Nanobody variants against a cyanobacterial DUF1330 protein

The target is a DUF1330 domain-containing protein from Cyanobacteriota. The site of interest combines one face of a helix, the loop that follows it and the neighbouring strands.

Target sequence: MDAQYSLSVCAIEARPWVIVLIQPNAQRSDLVRFRNRQDAQDHLRALQRFMPKTQFELVFDPPAQLSLD

Starting nanobody (VHH) sequence: QVQLQESGGGLVQPGGSLRLSCAASGFTSRYSIMSWVRQAPGEGREWVSGINEPFGIIDYADSVKGRFTIARDNVKNTLYLLMDSLKSDDTAVYYCAKFDFFGSSSDPSRNISWGQGTQVTVSS

Backbone model:
Amino acid sequence: MDAQYSLSVCAIEARPWVIVLIQPNAQRSDLVRFRNRQDAQDHLRALQRFMPKTQFELVFDPPAQLSLD
Amino acid sequence: QVQLQESGGGLVQPGGSLRLSCAASGFTSRYSIMSWVRQAPGEGREWVSGINEPFGIIDYADSVKGRFTIARDNVKNTLYLLMDSLKSDDTAVYYCAKFDFFGSSSDPSRNISWGQGTQVTVSS
């Protein structure tokens, strides 16, 4: 019951689309997460206008429990 | 809703210095990017400098690198642009802008706030 409850909560809160910032030392930092890919892409375009020399990327990073099967 | 107000502009001679301020009021979050953008008469907007608050990443346009310094006072919620070695080419209205990461997920334009600008004039 606890494992099924935990998976159900994770599915409801899943935001697998992540905008990451790539720092000059190649370190990646998660900035913000989205449920919807198009919303993430719209935000990415806005961020690129605000810091055009900074490398932002959109990655798909689903919860590990949802990706086991 | 963030309100941004620039100040510190003015008339200065070539080689002079100015410090611009951008005071943020209203609901503010340090989970954001803040930038300076300038617009000369008859020109499009030119990005000058930006700071990614959470990670402290700062960058400058090539035309101002080495002469301008961006800084943030988190206690006062104020962004600064220290401008040294000013040239006539730096004459413009300077705007600050803020992109809040925690806002509308569906409409990023609602996460952007602009100030009204402050005039910088560099002439003899």
């Amino acid at each position: 019951m606890d494992a099924q409850y935990s998976l159900s909560v994770c599915a409801i809160e899943a935001r697998p689309w992540v905008i990451v910032l790539i720092q000059p030392n190649a370190q990646r930092s998660d900035l913000v997460r989205f449920r919807n890919r198009q919303d993430a892409q719209d935000h990415l375009r806005a961020l690129q206008r605000f810091m055009p020399k900074t490398q932002f990327e959109l990655v798909f990073d689903p919860p590990a429990q949802l990706s086991l099967d | 809703q963030v309100q941004l107000q620039e100040s510190g502009g003015g008339l200065v001679q070539p080689g002079g210095s100015l410090r611009l301020s951008c005071a943020a009021s209203g609901f503010t979050s340090r989970y954001s990017i803040m930038s300076w953008v300038r617009q000369a008469p008859g020109e499009g907007r030119e990005w000058v400098s930006g700071i990614n608050e959470p990670f402290g990443i700062i960058d400058y346009a090539d035309s101002v690198k080495g002469r301008f310094t961006i800084a943030r006072d988190n206690v006062k919620n104020t962004l600064y642009l220290l401008m040294d070695s000013l040239k006539s080419d730096d004459t413009a209205v300077y705007y600050c802008a803020k992109f809040d990461f925690f806002g509308s997920s569906s409409d990023p334009s609602r996460n952007i706030s602009w100030g009204q600008g402050t005039q910088v004039t560099v002439s003899s």

Every structure and outcome here comes from computation, not measurement. Numbering is sequential along each chain rather than following an antibody scheme.

In the starting model, the binder's CDR3 loop covers the helix around target His43 and Phe50. CDR1 reaches target Leu31 and Phe50, CDR2 lies over the strands near target Leu21, and the framework meets the loop at target Lys53. Each variant is built on and compared with the current lead, the best design so far.

1. F99M, in CDR3, ranks lower than the starting design. Binder Phe99 rests against target His43, Ala46, Leu47 and Phe50. Flexible methionine may fill this patch less well than a ring, but the variant has no reliable pose to confirm that.

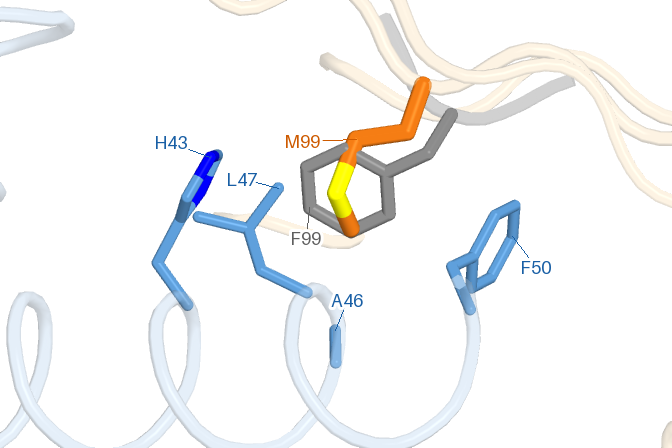
F99M beside target His43, Ala46, Leu47 and Phe50, with the old side chain gray, the new one orange and target residues blue. Each close-up shows one of several predicted models, with close polar atoms joined by dashes; the discussion ignores those that don't recur across predictions.

2. N52F, in CDR2, is predicted to boost binding and becomes the current lead. The asparagine touches target Leu21, whereas the phenylalanine reaches target Leu31 and Phe56, and binder Phe55 picks up Leu21. These hydrophobic strand residues probably suit an aromatic ring better than a polar amide.

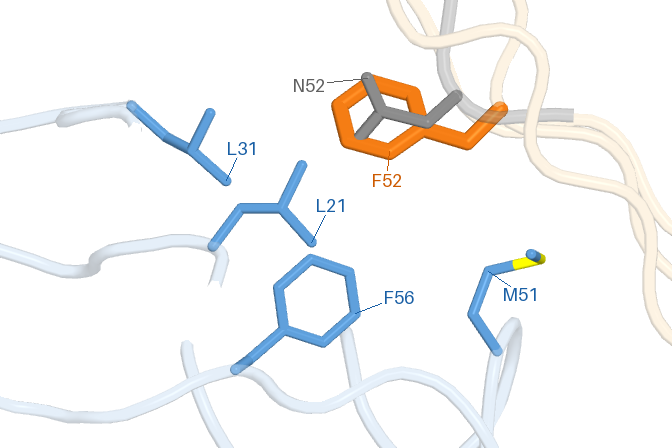
N52F with target Leu21, Leu31, Met51 and Phe56.

3. I57Y, also in CDR2, ranks far lower. Binder Ile57 nestles against target Leu21 and Met51. Tyrosine may be too long or too polar there, although the variant cannot be placed with confidence.

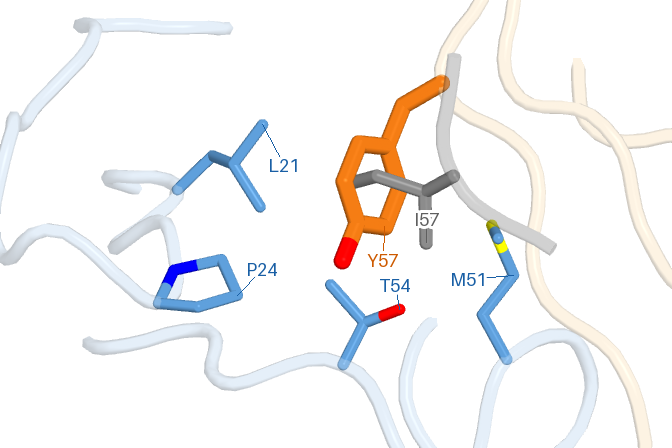
I57Y with target Leu21, Pro24, Met51 and Thr54.

4. F99N is predicted to diminish binding. Where phenylalanine covers the helix face, asparagine only grazes target Ala46 and Phe50, and binder Phe101 loses target Leu31. A small polar side chain seems a poor match for this largely nonpolar patch.

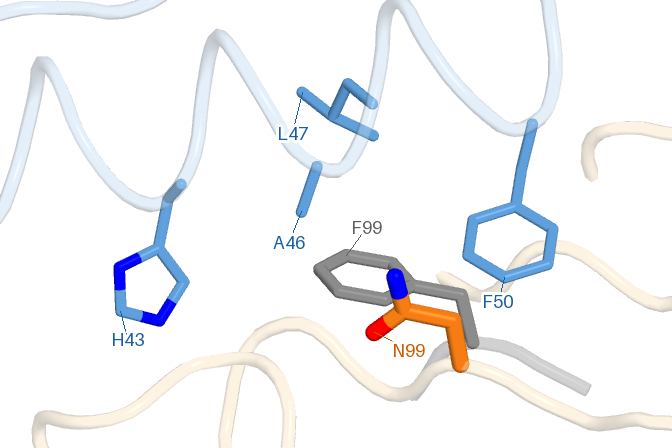
F99N with target His43, Ala46, Leu47 and Phe50.

5. Together, S35D in CDR1 and I51L in CDR2 rank far lower. In the current lead, binder Ser35 hydrogen-bonds to the backbone of target Phe50, while binder Ile51 just brushes target Met51. The variant's pose is uncertain. Burying a charge in place of the serine is a plausible cost, but the two mutations cannot be separated.

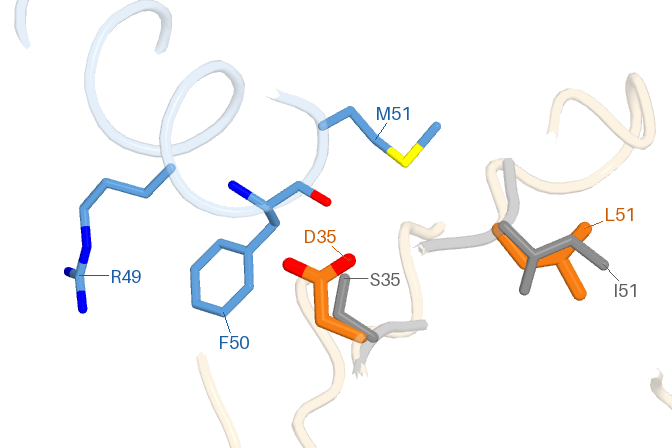
S35D and I51L laid onto the earlier design's pose, with target Arg49, Phe50 and Met51.

6. G50E, in CDR2, is predicted to diminish binding sharply. Binder Gly50 sits at the edge of contact with target Phe50 and Met51. No dependable pose emerges for glutamate, which may simply need more room than glycine leaves.

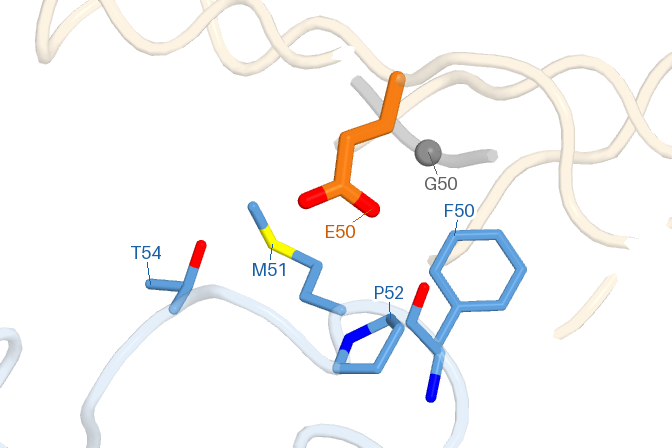
G50E with target Phe50, Met51, Pro52 and Thr54.

7. F99L leaves the ranking about level, so the current lead keeps Phe99. Leucine gives up target His43 but retains target Ala46, Leu47 and Phe50. A branched aliphatic side chain can apparently supply most of the ring's useful packing.

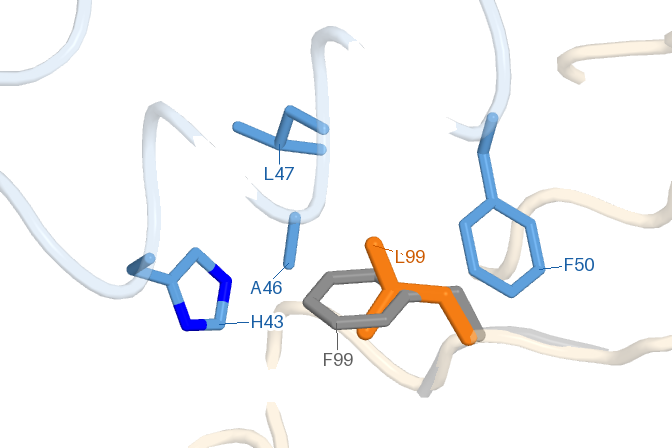
F99L with target His43, Ala46, Leu47 and Phe50.

8. Pairing S35I with the CDR2 mutation D59L ranks far lower. Binder Ser35 bonds to the target backbone, and binder Asp59 lies against target Lys53 while hydrogen-bonding to target Thr54. Neither hydrocarbon side chain can make such bonds, which may explain the drop, but the pose is unreliable and neither mutation is tested alone.

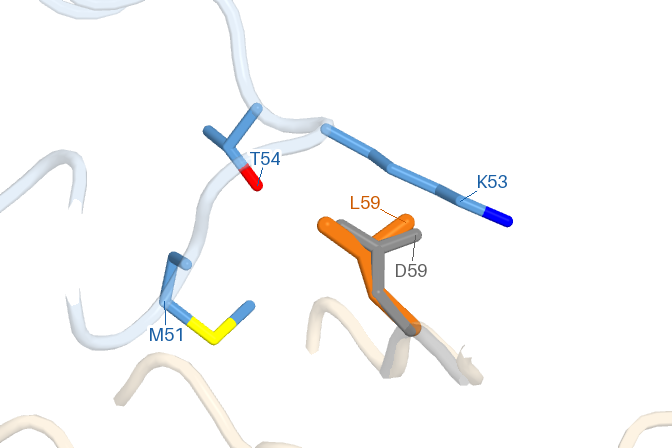
D59L laid onto the earlier design's pose, with target Met51, Lys53 and Thr54.

9. With S35M, the design ranks lower. Methionine leans on target Phe50 in place of the serine's hydrogen bond, and binder Phe99 loses target His43 and Ala46. The added bulk does not appear to repay the missing bond and the disturbed packing nearby.

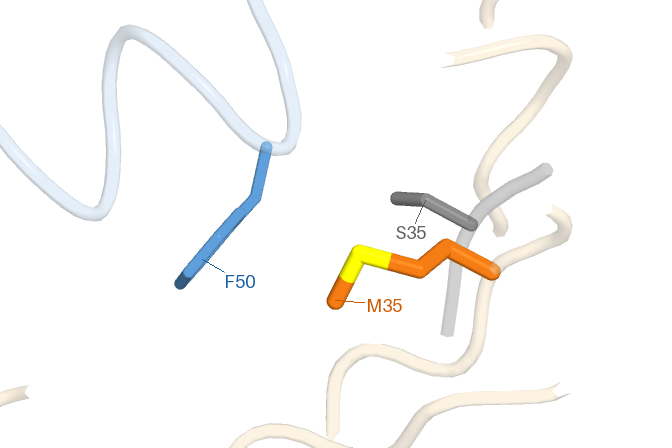
S35M with target Phe50.

10. S35A plus N111P in CDR3 is predicted to diminish binding. Alanine touches target Phe50 but has no hydroxyl to offer its backbone. Proline, like the asparagine before it, only skims the helix, and binder Pro108 loses target His43. The lost bond, a stiffer loop or both could be responsible.

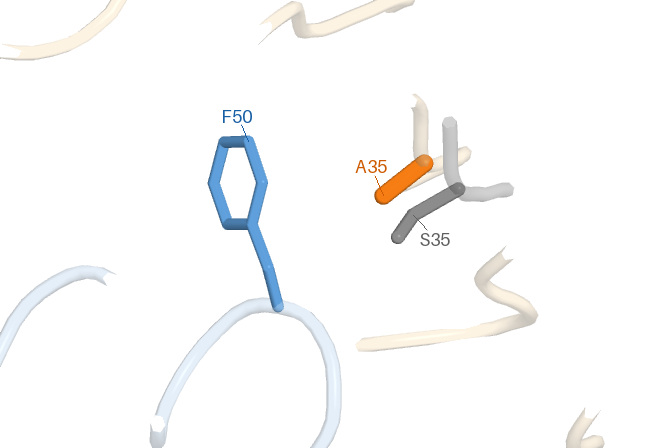
S35A with target Phe50.

11. The CDR3 pair S105E and I112P ranks lower. Binder position 105 trades contact with target Phe34 for a salt bridge to target Arg15, but also brings its negative charge close to target Asp39. Proline keeps the isoleucine's contact with target Phe50. Repulsion or backbone strain may outweigh the salt bridge.

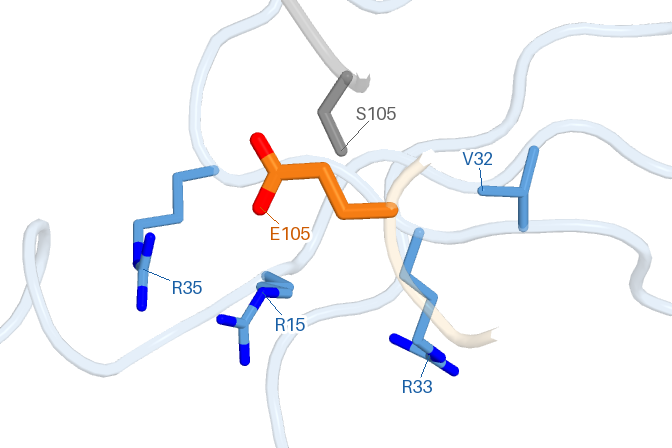
S105E, with the old binder laid onto the new pose, near target Arg15, Val32, Arg33 and Arg35.

12. I51M leaves predicted binding essentially unchanged and is not carried forward. Both side chains make only glancing contact with target Met51, which may explain the tolerance. Binder Ser104 and Asn111 gain hydrogen bonds to target His43, with no evident benefit.

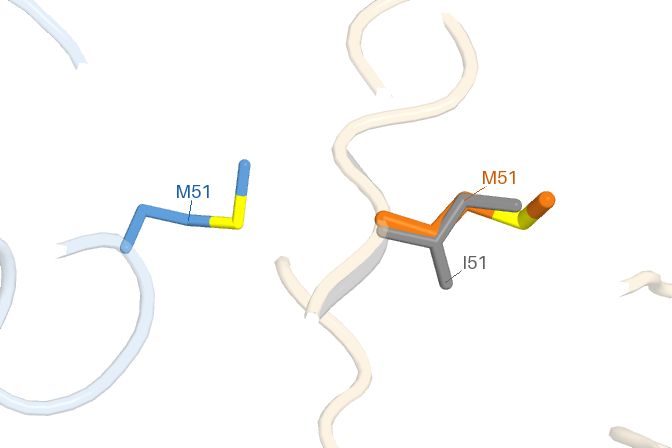
Binder mutation I51M beside target Met51.

13. F52S ranks far lower. It removes the ring that lies against target Leu31 and Phe56, and the model no longer settles on a trustworthy pose. As with asparagine at this position, a small polar residue probably leaves the hydrophobic patch poorly covered.

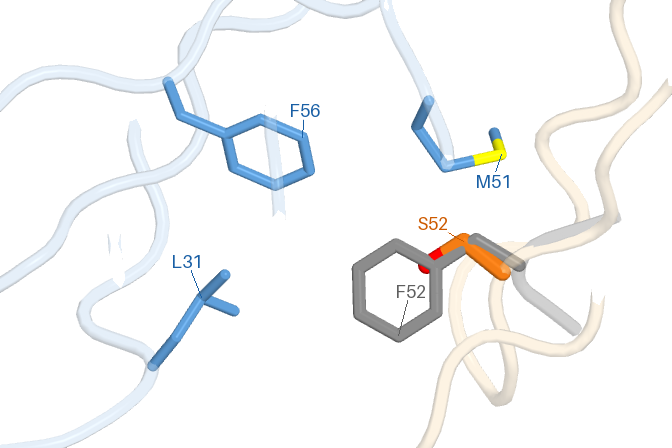
F52S with target Leu31, Met51 and Phe56.

14. F102I and S104L, both in CDR3, rank higher together, and this variant becomes the current lead. Their own contacts do not explain why. Binder Phe102 brushes target Leu31 and Val32, and isoleucine brushes only Leu31. Leucine loses the serine's faint contact with target His43 and finds no stable partner. Binder Phe52 does gain target Leu21 and Met51, so the effect may be indirect, and neither mutation can be credited alone.

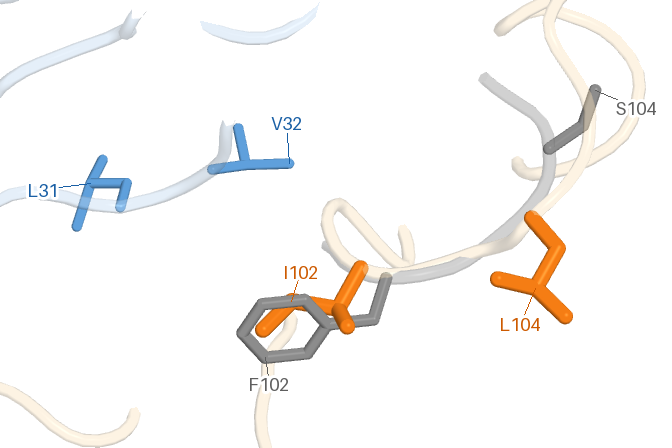
F102I and S104L with target Leu31 and Val32.

15. G50F is predicted to diminish binding greatly. Unlike glycine, the ring presses on target Met51, but binder Ser35 and Trp47 both lose their hydrogen bonds to the backbone of target Phe50. Taken with G50E, this suggests that a large side chain here prevents a close approach.

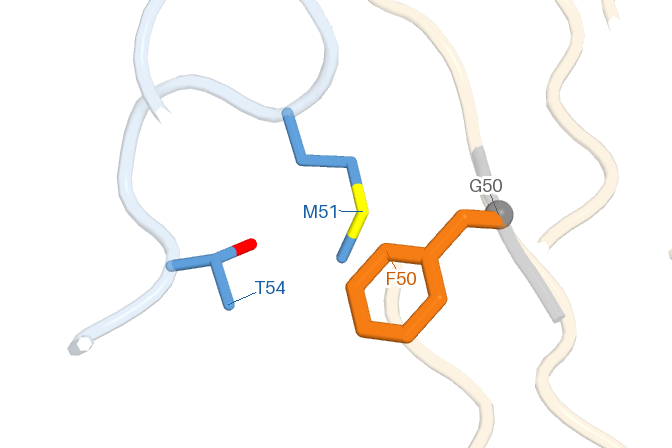
G50F, with the old binder laid onto the new pose, near target Met51 and Thr54.

16. F99Y is predicted to boost binding and joins the current lead. Tyrosine preserves the ring's packing against target Ala46, Leu47 and Phe50 and adds a hydrogen bond to target His43. Binder Tyr31 also gains packing and a backbone hydrogen bond at target Leu31. A ring with a polar tip seems well matched to a nonpolar patch bordered by histidine.

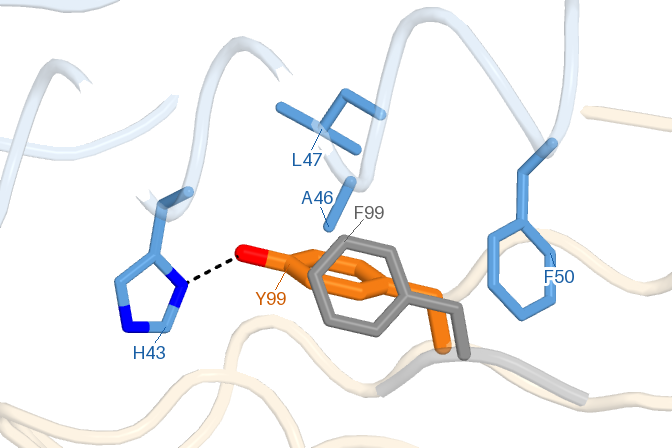
F99Y with target His43, Ala46, Leu47 and Phe50.

17. F101L, in CDR3, ranks about the same, and Phe101 stays. Leucine holds on to target Leu47 but lets go of target Leu31 and Val32. Gains elsewhere, such as binder Trp114 meeting target Phe50, may offset the loss.

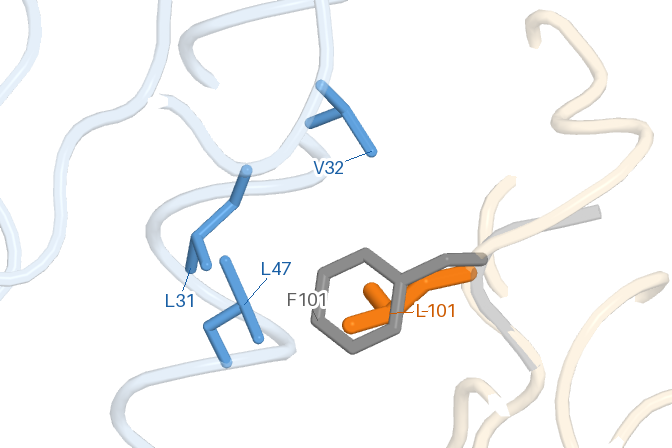
F101L with target Leu31, Val32 and Leu47.

18. Y99L ranks far lower. Leucine still covers target Ala46, Leu47 and Phe50, but the hydrogen bond to target His43 disappears, as does binder Tyr31's hold on target Leu31. Since leucine roughly matches phenylalanine in an earlier background, the gap points to the value of tyrosine's hydroxyl, though the changed CDR3 may also contribute.

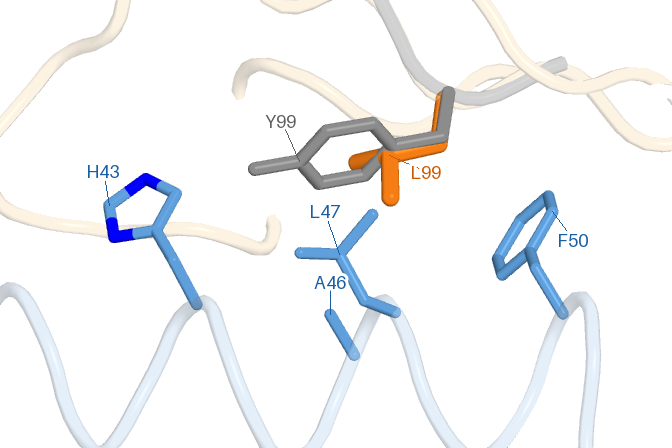
Y99L with target His43, Ala46, Leu47 and Phe50.

The best design overall is variant 16, which carries N52F, F99Y, F102I and S104L. It ranks far higher than the start, and its interface is predicted with confidence. In this model, binder Leu104 also settles against target Val32 and Phe34.

Final sequence: QVQLQESGGGLVQPGGSLRLSCAASGFTSRYSIMSWVRQAPGEGREWVSGIFEPFGIIDYADSVKGRFTIARDNVKNTLYLLMDSLKSDDTAVYYCAKYDFIGLSSDPSRNISWGQGTQVTVSS

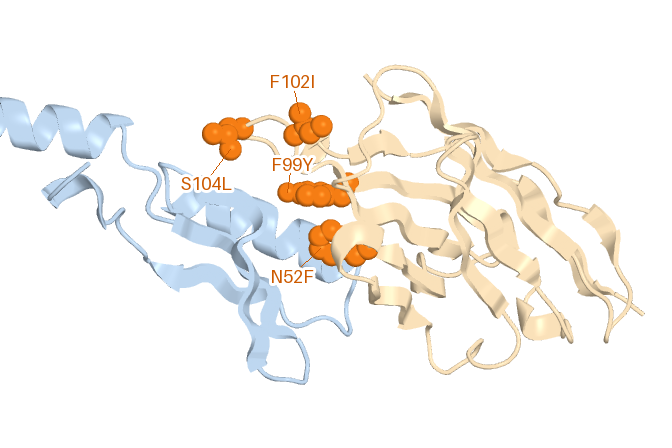
The final complex, with the target pale blue, the binder pale orange and side chains that differ from the start as orange spheres.

Against this target, the predictions favor hydrophobic coverage supported by well-placed hydrogen bonds. On the helix, binder position 99 does best as tyrosine, which covers target Ala46, Leu47 and Phe50 while bonding to His43. Phenylalanine and leucine supply the packing without that bond, and methionine and asparagine rank below phenylalanine. Over the strands, the preference is for phenylalanine at binder position 52, next to target Leu31, and isoleucine at 57, next to target Leu21. Small polar residues at 52 and tyrosine at 57 are disfavored.

Where the helix ends, the predictions favor small binder residues: glycine at 50 and serine at 35, with Ser35 and Trp47 bonding to the backbone of target Phe50. The best model also keeps binder Asp59, Tyr60 and Asp62 around target Lys53, although their individual contributions are untested. Binder positions 51 and 101 each tolerate a conservative hydrophobic swap. The changes to avoid, by these predictions, are bulky side chains at binder position 50 and replacements that give up the hydrogen bonds of Ser35 or Tyr99.